Engineer: The target is a porin family protein from Tenacibaculum maritimum.

Target sequence: MKKTIFTLAILFTSLMNAQDLRFGAKGGLNLADISAEISSSSRSISIDTDGKTSFYIGGFVEFSTKIDRLLVEAGLYYFGNGTKSTSTLVGGDFNGTLSIDQLNLPVLAKYEIIENLYVKGGMYLGYILGAETKDKRGVTTDAKDNFGNFDLGMSIGAEYNLENGLFIDAGYMLGLLNIADEENVTIKNRSLLLGIGYKF

Starting antibody Fv, numbered sequentially along each chain: VH: QVQLVQSGAEVKKPGASVKVSCKASGYDFVLSHTHWVRQAPGQGLEWIGKIVYKSVKKHFNQKFEDRATLTVDRSTSTVYMELSSLRSEDTAVYYCAKAYFQIMVYWGQGTTVTVSS VL: DIQMTQSPSSLSASVGDRVTITCRTSGNIKGVLAWYQQKPGKAPKLLIYNADLLADAVPSRFSGSGSGTDYTLTISSLQPEDFATYYCQHYKNYPFTFGGGTKVEIK

Modelled complex:
Amino acid sequence: MKKTIFTLAILFTSLMNAQDLRFGAKGGLNLADISAEISSSSRSISIDTDGKTSFYIGGFVEFSTKIDRLLVEAGLYYFGNGTKSTSTLVGGDFNGTLSIDQLNLPVLAKYEIIENLYVKGGMYLGYILGAETKDKRGVTTDAKDNFGNFDLGMSIGAEYNLENGLFIDAGYMLGLLNIADEENVTIKNRSLLLGIGYKF
Amino acid sequence: QVQLVQSGAEVKKPGASVKVSCKASGYDFVLSHTHWVRQAPGQGLEWIGKIVYKSVKKHFNQKFEDRATLTVDRSTSTVYMELSSLRSEDTAVYYCAKAYFQIMVYWGQGTTVTVSS
Amino acid sequence: DIQMTQSPSSLSASVGDRVTITCRTSGNIKGVLAWYQQKPGKAPKLLIYNADLLADAVPSRFSGSGSGTDYTLTISSLQPEDFATYYCQHYKNYPFTFGGGTKVEIK
Repeated sequence: MKKTIFTLAILFTSLMNAQDLRFGAKGGLNLADISAEISSSSRSISIDTDGKTSFYIGGFVEFSTKIDRLLVEAGLYYFGNGTKSTSTLVGGDFNGTLSIDQLNLPVLAKYEIIENLYVKGGMYLGYILGAETKDKRGVTTDAKDNFGNFDLGMSIGAEYNLENGLFIDAGYMLGLLNIADEENVTIKNRSLLLGIGYKF
Repeated sequence: QVQLVQSGAEVKKPGASVKVSCKASGYDFVLSHTHWVRQAPGQGLEWIGKIVYKSVKKHFNQKFEDRATLTVDRSTSTVYMELSSLRSEDTAVYYCAKAYFQIMVYWGQGTTVTVSS
Repeated sequence: DIQMTQSPSSLSASVGDRVTITCRTSGNIKGVLAWYQQKPGKAPKLLIYNADLLADAVPSRFSGSGSGTDYTLTISSLQPEDFATYYCQHYKNYPFTFGGGTKVEIK
């Protein structure tokens, strides 16, 4: 396993062209939601969620490769994740907002399918900075202890480059790791992203 | 319906340790945090600390941090609180409580610990 | 540490009376406060959370209010089963602390 990971890392870096390094920033809307499931030994129940509108912002580096039309992007972004939900689990109405503050490090391969239009895909690693719940009257309770520290998932998207380094971006991040720190609870992040950015 | 059953009363001498158990039954999907609270005779409630069942993250009242130990046995759905270097002022009823997030919803029946010379 | 000051420490009341118990905090807890009822020899029972939300199966005669550093539990019409000791508690940050309690007795 360690030898295989090391070998793949050497092969990946051998494809990079260090002279063609480009920096950028982007941000936009994060239409955030979660997939939530509660299970016992005999049954499983999905929790209905309504999603929430949030944002993401951060910076990235873009590397050219020796393969024509193929780039690699690595970034670091703040993401406002979470959802809104109306649910009754502990004998009372829960009608509020879950907010999860997260740093994400996506690493994406980008391929230019036509001039100035890229499709991209890859993986992200996330670190959960904090979490809170807000009830219908605005009372905010810390919830970080209900979540682990890490997230992991897949990202896909498309990017259209305009003149002068501007671009528009759309993507989807599919959380694969259960981020809940609760027995018999599975929570995975989902994000629909719409943004703009600039390459320096 | 969650039920919390605690171990029976204990009598200890100063300097000894006590280990109180708290066993959950009637499983509840969102009640993974266990708090410990004590009440000395004729006195109010005092928070000792909490443990998160899955990750075993712990938070303590600094008053007890040097002497209190919280542990989990997942195979029996039991949480333990151990208090060492007992003194006469540790005489109290000790409660466990299961929390929805940070809110203590279900409480055990209490365990009387008496420390006397 | 946030200190909780509860008043009065005790009160006497009759069935049907309106009872008000106050809880003052040493720092702003922004409504992150619970109220508990405890009868002799029994564990505490949750009544109110987030300052003003009733816990499940709690009678509507109980209500909570307040913000910042000043919070109130009200029993609109005291019933025989309401004679107990009441505690406020914050869960804003660690450590969690309780008020000293308010004993409600039969007049």

Analyst: All structures and outcomes here come from computation, not from experiment.

Engineer: Suppose someone swaps in VL N50I. Is that an upgrade for binding?

Analyst: No, a large predicted downgrade. In CDR-L2, N50 hydrogen-bonds to target D135 and rests against V139. The mutant cannot be placed confidently on the target, perhaps because isoleucine cannot supply that bond.

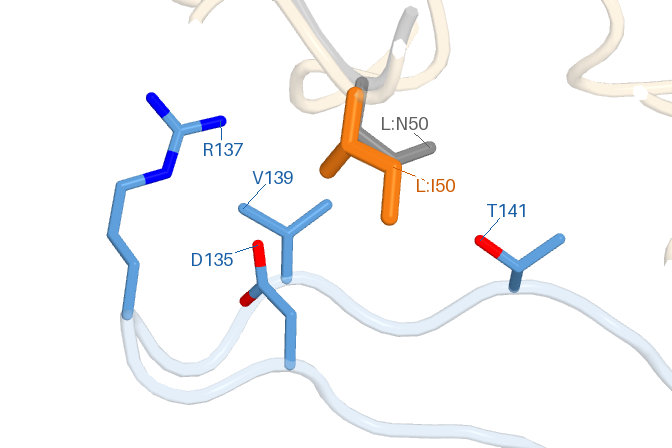
VL N50I near target D135, R137, V139 and T141, with the old side chain gray, the new one orange and target residues blue. Each close-up shows one of several predicted models, with close polar atoms joined by dashes; only those that persist from model to model count as bonds in the text.

Engineer: Is VH M104L beneficial, detrimental or neutral?

Analyst: Predicted neutral. Neither side chain at this CDR-H3 position makes lasting contact with the target. We keep methionine.

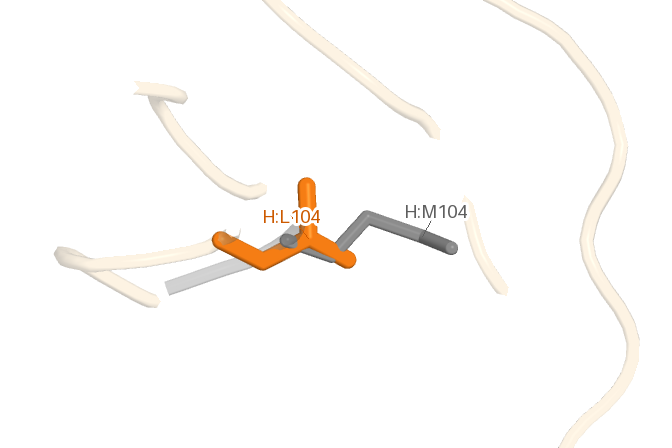
VH M104L, with no target residue near enough to draw.

Engineer: Do VH K57E and VL N50T together make the binder stick better?

Analyst: No, predicted binding is far worse, with no reliable pose. K57 in CDR-H2 sits near target K144, but forms a salt bridge with D181 and bonds to the F147 backbone. Glutamate could repel D181, and threonine may not reach D135. Either swap could be responsible.

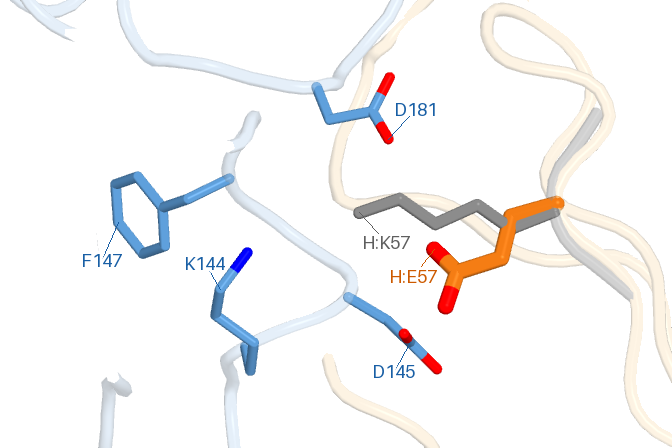
VH K57E, laid onto the earlier pose, near target K144, D145, F147 and D181.

Engineer: Would VH S55N be an upgrade?

Analyst: No, the prediction is more of a wash. S55 in CDR-H2 hydrogen-bonds to target D181 through both backbone and side chain. Asparagine keeps a bond and leans against D181, apparently a fair exchange. Serine stays.

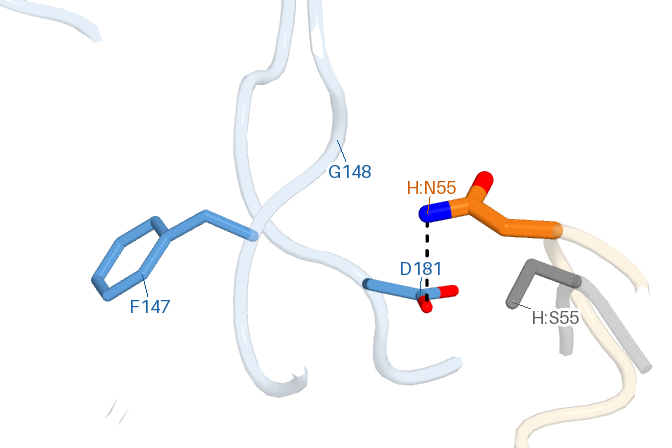
VH S55N near target F147, G148 and D181.

Engineer: Which label fits VL G31Y?

Analyst: Neutral, as modelled. This CDR-L1 glycine only grazes target V139, whereas tyrosine lies against R137 and V139. Lost contacts, VH F29 with target I38 and VL D52 with R137, may offset that. We keep glycine.

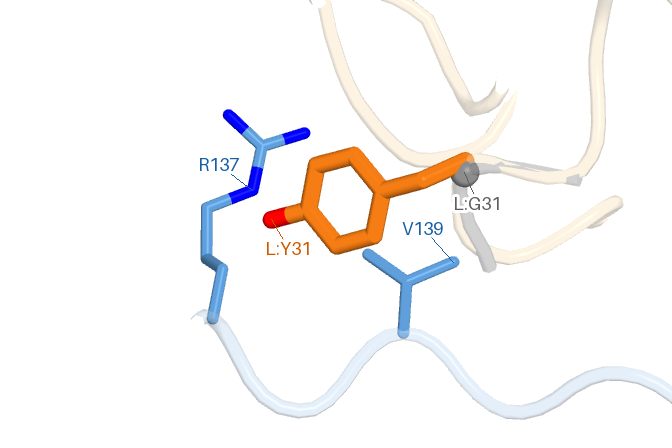
VL G31Y near target R137 and V139.

Engineer: Does VH Y53P improve binding?

Analyst: Yes, predicted binding improves, and this becomes the working design. Tyrosine touches target E183, while proline has no stable contact. VH F29 and S32 also lose packing against target I38 and E182. The contacts do not explain the gain, though proline might favor a useful CDR-H2 shape.

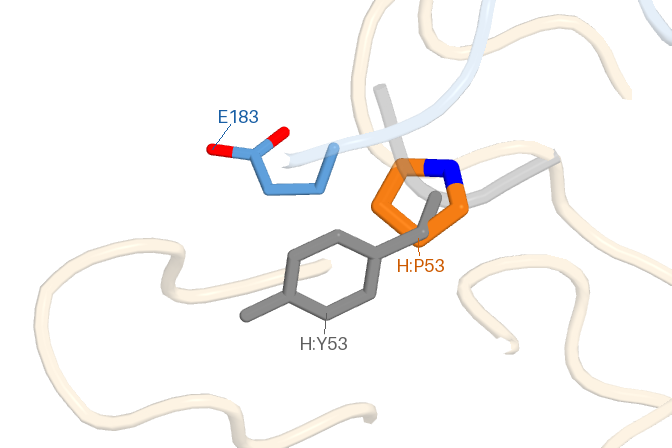
VH Y53P near target E183.

Engineer: Suppose we combine VH S55K and VL D52N. An upgrade?

Analyst: No, a large computed downgrade, without a dependable pose. Asparagine cannot keep the salt bridge from D52 in CDR-L2 to target R137. Lysine might seem suited to target D181, but could be too long for serine's close bonding. Their effects cannot be separated.

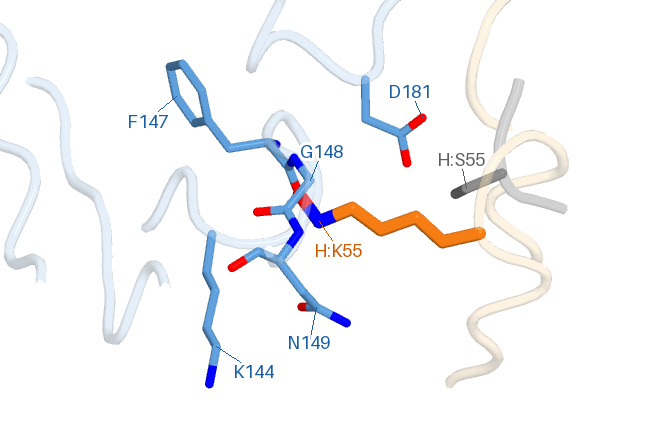
VH S55K near target K144, F147, N149 and D181.

Engineer: How would you label VH V30D?

Analyst: Strongly detrimental in the prediction. In the working design, this CDR-H1 valine lies against target E183 and N184. The mutant has no convincing placement, plausibly because aspartate brings negative charge to the target's acidic D181–E183 stretch.

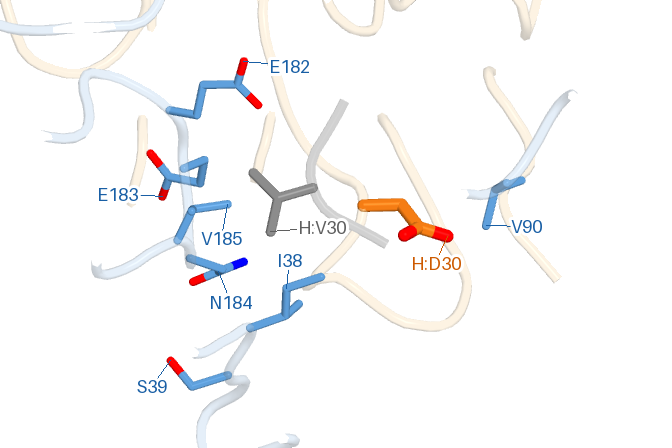
VH V30D near target I38, E182, E183 and N184.

Engineer: Does VH H33G tighten binding?

Analyst: No, predicted binding stays roughly where it is. This CDR-H1 histidine touches target D145 and N146 and hydrogen-bonds to E182 and the D181 backbone. Glycine merely brushes E182, although VH F29 regains target I38. Those bonds seem dispensable, but we keep histidine.

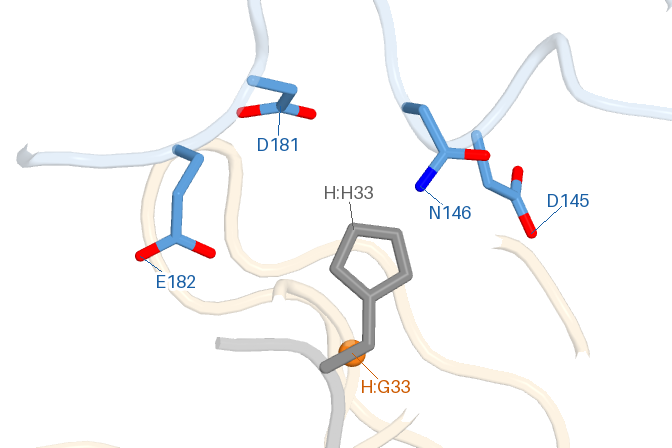
VH H33G near target D145, N146, D181 and E182.

Engineer: Would VL Y91H with VL Y94V be an upgrade?

Analyst: No, a large predicted downgrade, leaving the pose uncertain. In CDR-L3, Y91 rests on target T141 and Y94 hydrogen-bonds to D145. Histidine offers a smaller ring and valine lacks the hydroxyl. Either loss could matter.

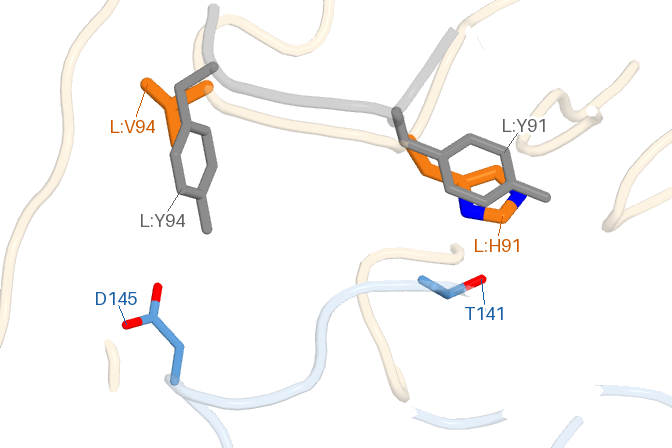
VL Y91H and Y94V near target T141 and D145.

Engineer: Which label goes to VH S55R plus VL V32I?

Analyst: Strongly detrimental, as computed, with no trustworthy pose. Arginine may disrupt serine's bonds to target D181. Isoleucine adds nonpolar bulk in CDR-L1, where valine skims target V139, T140 and T141. Both mutants with a long, positive residue at VH 55 fare badly, but each carries a second swap.

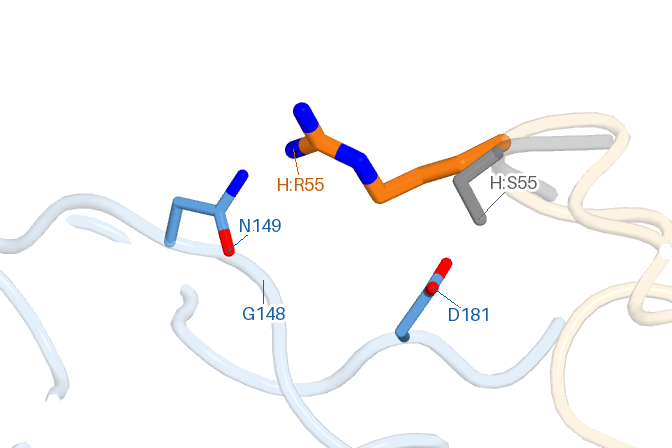
VH S55R, laid onto the earlier pose, near target G148, N149 and D181.

Engineer: Does VL V32N help it stick?

Analyst: Yes, modelled binding improves. Where valine makes only glancing contact, asparagine hydrogen-bonds to target T141 and the T140 backbone, and VH F29 picks up target I38. An amide probably suits the polar groups along this strand. It joins the working design.

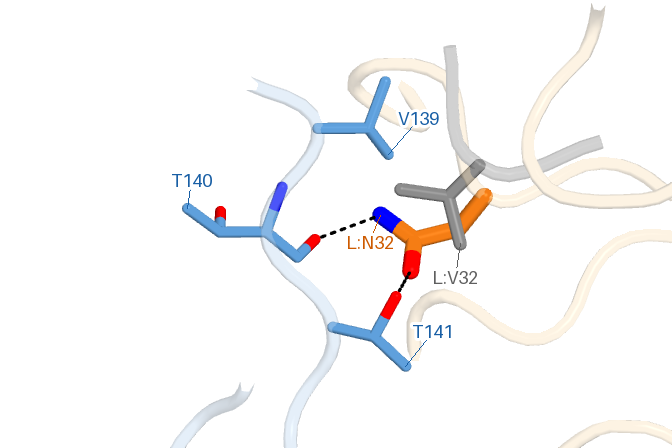
VL V32N near target V139, T140 and T141.

Engineer: Suppose VH V52L and VH F101Y go in together. Is that an upgrade?

Analyst: No, a large predicted downgrade, and no pose is convincing. V52 in CDR-H2 sits against target D181, and F101 in CDR-H3 against T133, A143 and N146. Both swaps add bulk, so crowding at either site is plausible.

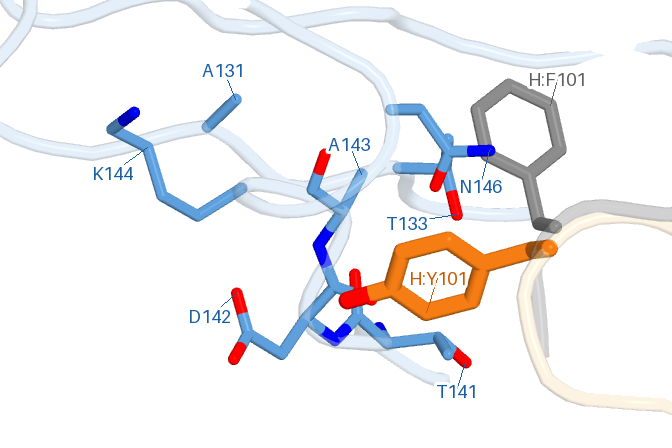
VH F101Y, laid onto the earlier pose, near target T133, A143 and N146.

Engineer: What is the label for VH V30F with VL D52A?

Analyst: Predicted beneficial, and both enter the working design. Valine by now only grazes target N184, while phenylalanine reaches N146, F147, E182 and I187. Alanine still touches target R137 but gives up the salt bridge. VH Y27 also gains target I38 and N184, and VH F29 gains A36. The broader hydrophobic contact is a likely reason, though neither swap is isolated.

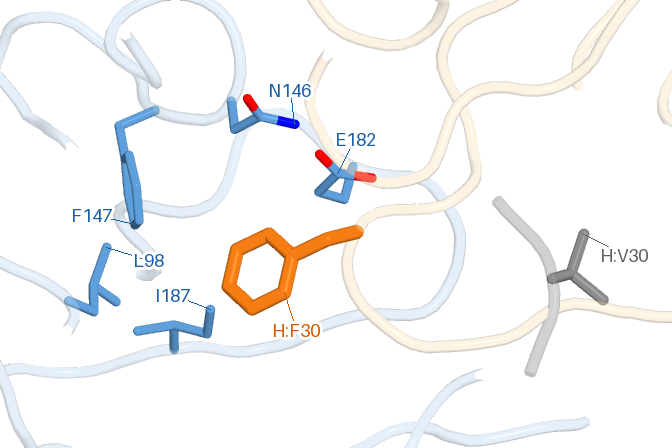
VH V30F, with the old binder laid onto the new pose, near target N146, F147, E182 and I187.

Engineer: Does VH F29V strengthen binding?

Analyst: No, predicted binding is far worse. This CDR-H1 ring nestles among target A36, E37, I38, I47, L89 and V185, while valine holds no lasting contact. VH Y27 and F30 lose contacts too, and a new backbone bond from VH L31 to target E183 does not compensate. The ring probably anchors the loop.

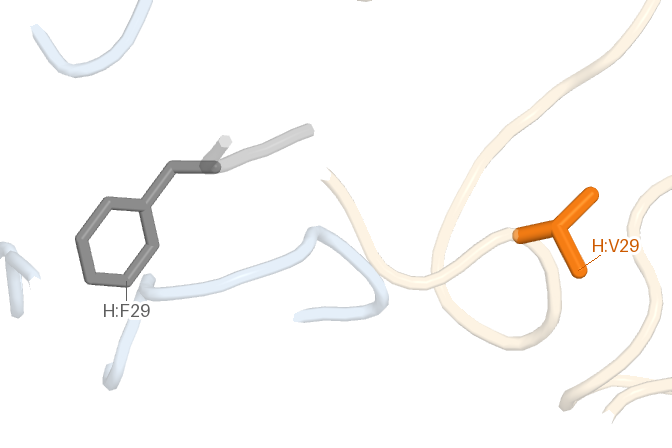
VH F29V, with the old binder laid onto the new pose and no target residue near enough to draw.

Engineer: Would VH Y100F be an upgrade?

Analyst: No, a wash in the model. The CDR-H3 ring trades target V90 for L89 and F94. Both rings find hydrophobic partners, so the hydroxyl seems unimportant. Tyrosine stays.

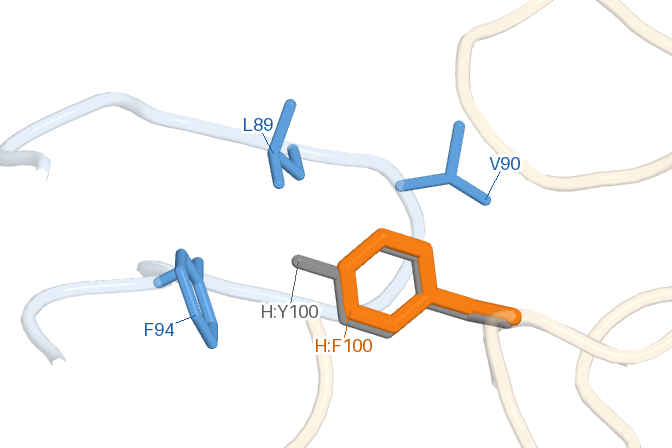
VH Y100F near target L89, V90 and F94.

Engineer: Is VH H33F beneficial, detrimental or neutral?

Analyst: Predicted neutral, so histidine stays. Phenylalanine still meets target D145 and N146 but loses the hydrogen bonds to D145, D181 and E182. VH S32 also loses backbone-mediated bonds, while VH F30 gains target L89 and L98 and exchanges packing for a backbone bond at E182. With glycine also neutral, the position seems tolerant.

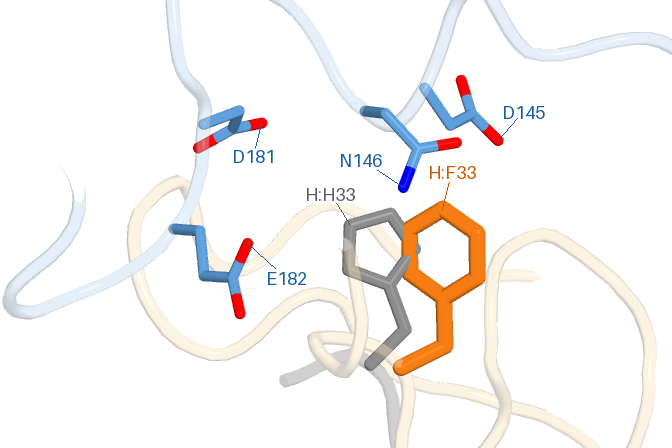
VH H33F near target D145, N146, D181 and E182.

Engineer: Which design comes out best overall?

Analyst: The one carrying VH V30F and Y53P with VL V32N and D52A. It is predicted to bind far better than the start, with a confidently modelled interface.

Final sequences: VH: QVQLVQSGAEVKKPGASVKVSCKASGYDFFLSHTHWVRQAPGQGLEWIGKIVPKSVKKHFNQKFEDRATLTVDRSTSTVYMELSSLRSEDTAVYYCAKAYFQIMVYWGQGTTVTVSS VL: DIQMTQSPSSLSASVGDRVTITCRTSGNIKGNLAWYQQKPGKAPKLLIYNAALLADAVPSRFSGSGSGTDYTLTISSLQPEDFATYYCQHYKNYPFTFGGGTKVEIK

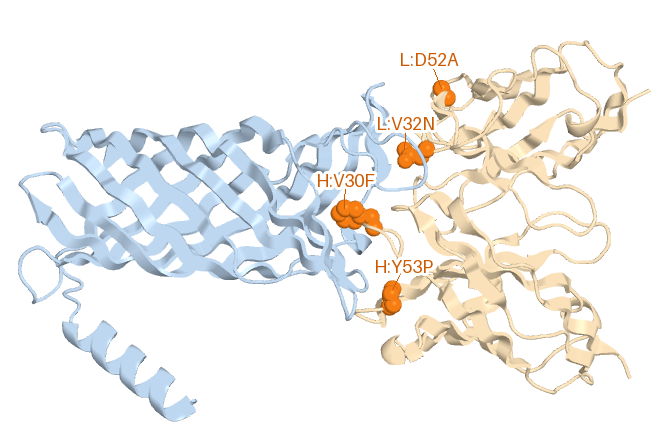
The whole final complex, with the target pale blue, the binder pale orange and the changed side chains as orange spheres.

Engineer: What does this target want from a binder?

Analyst: The predictions favor large hydrophobic rings in CDR-H1: VH F29 against target I38, I47, L89 and V185, and probably VH F30 against F147 and I187. They favor hydrogen-bonding amides at VL 32 and 50, facing target T140, T141 and D135, and proline at VH 53. Target D145 and D181–E183 are met by positive or polar partners, including VH S32, K50, S55, K57 and R74, though most are not varied alone. VH 33 appears forgiving, VH 100 accepts either ring, and the VL 52 salt bridge seems expendable.

They argue against shrinking VH 29 to valine, aspartate at VH 30 and isoleucine at VL 50. Paired swaps more tentatively warn against long, positive residues at VH 55, charge reversal at VH 57, extra bulk at VH 52 or 101, and replacing the tyrosines at VL 91 and 94.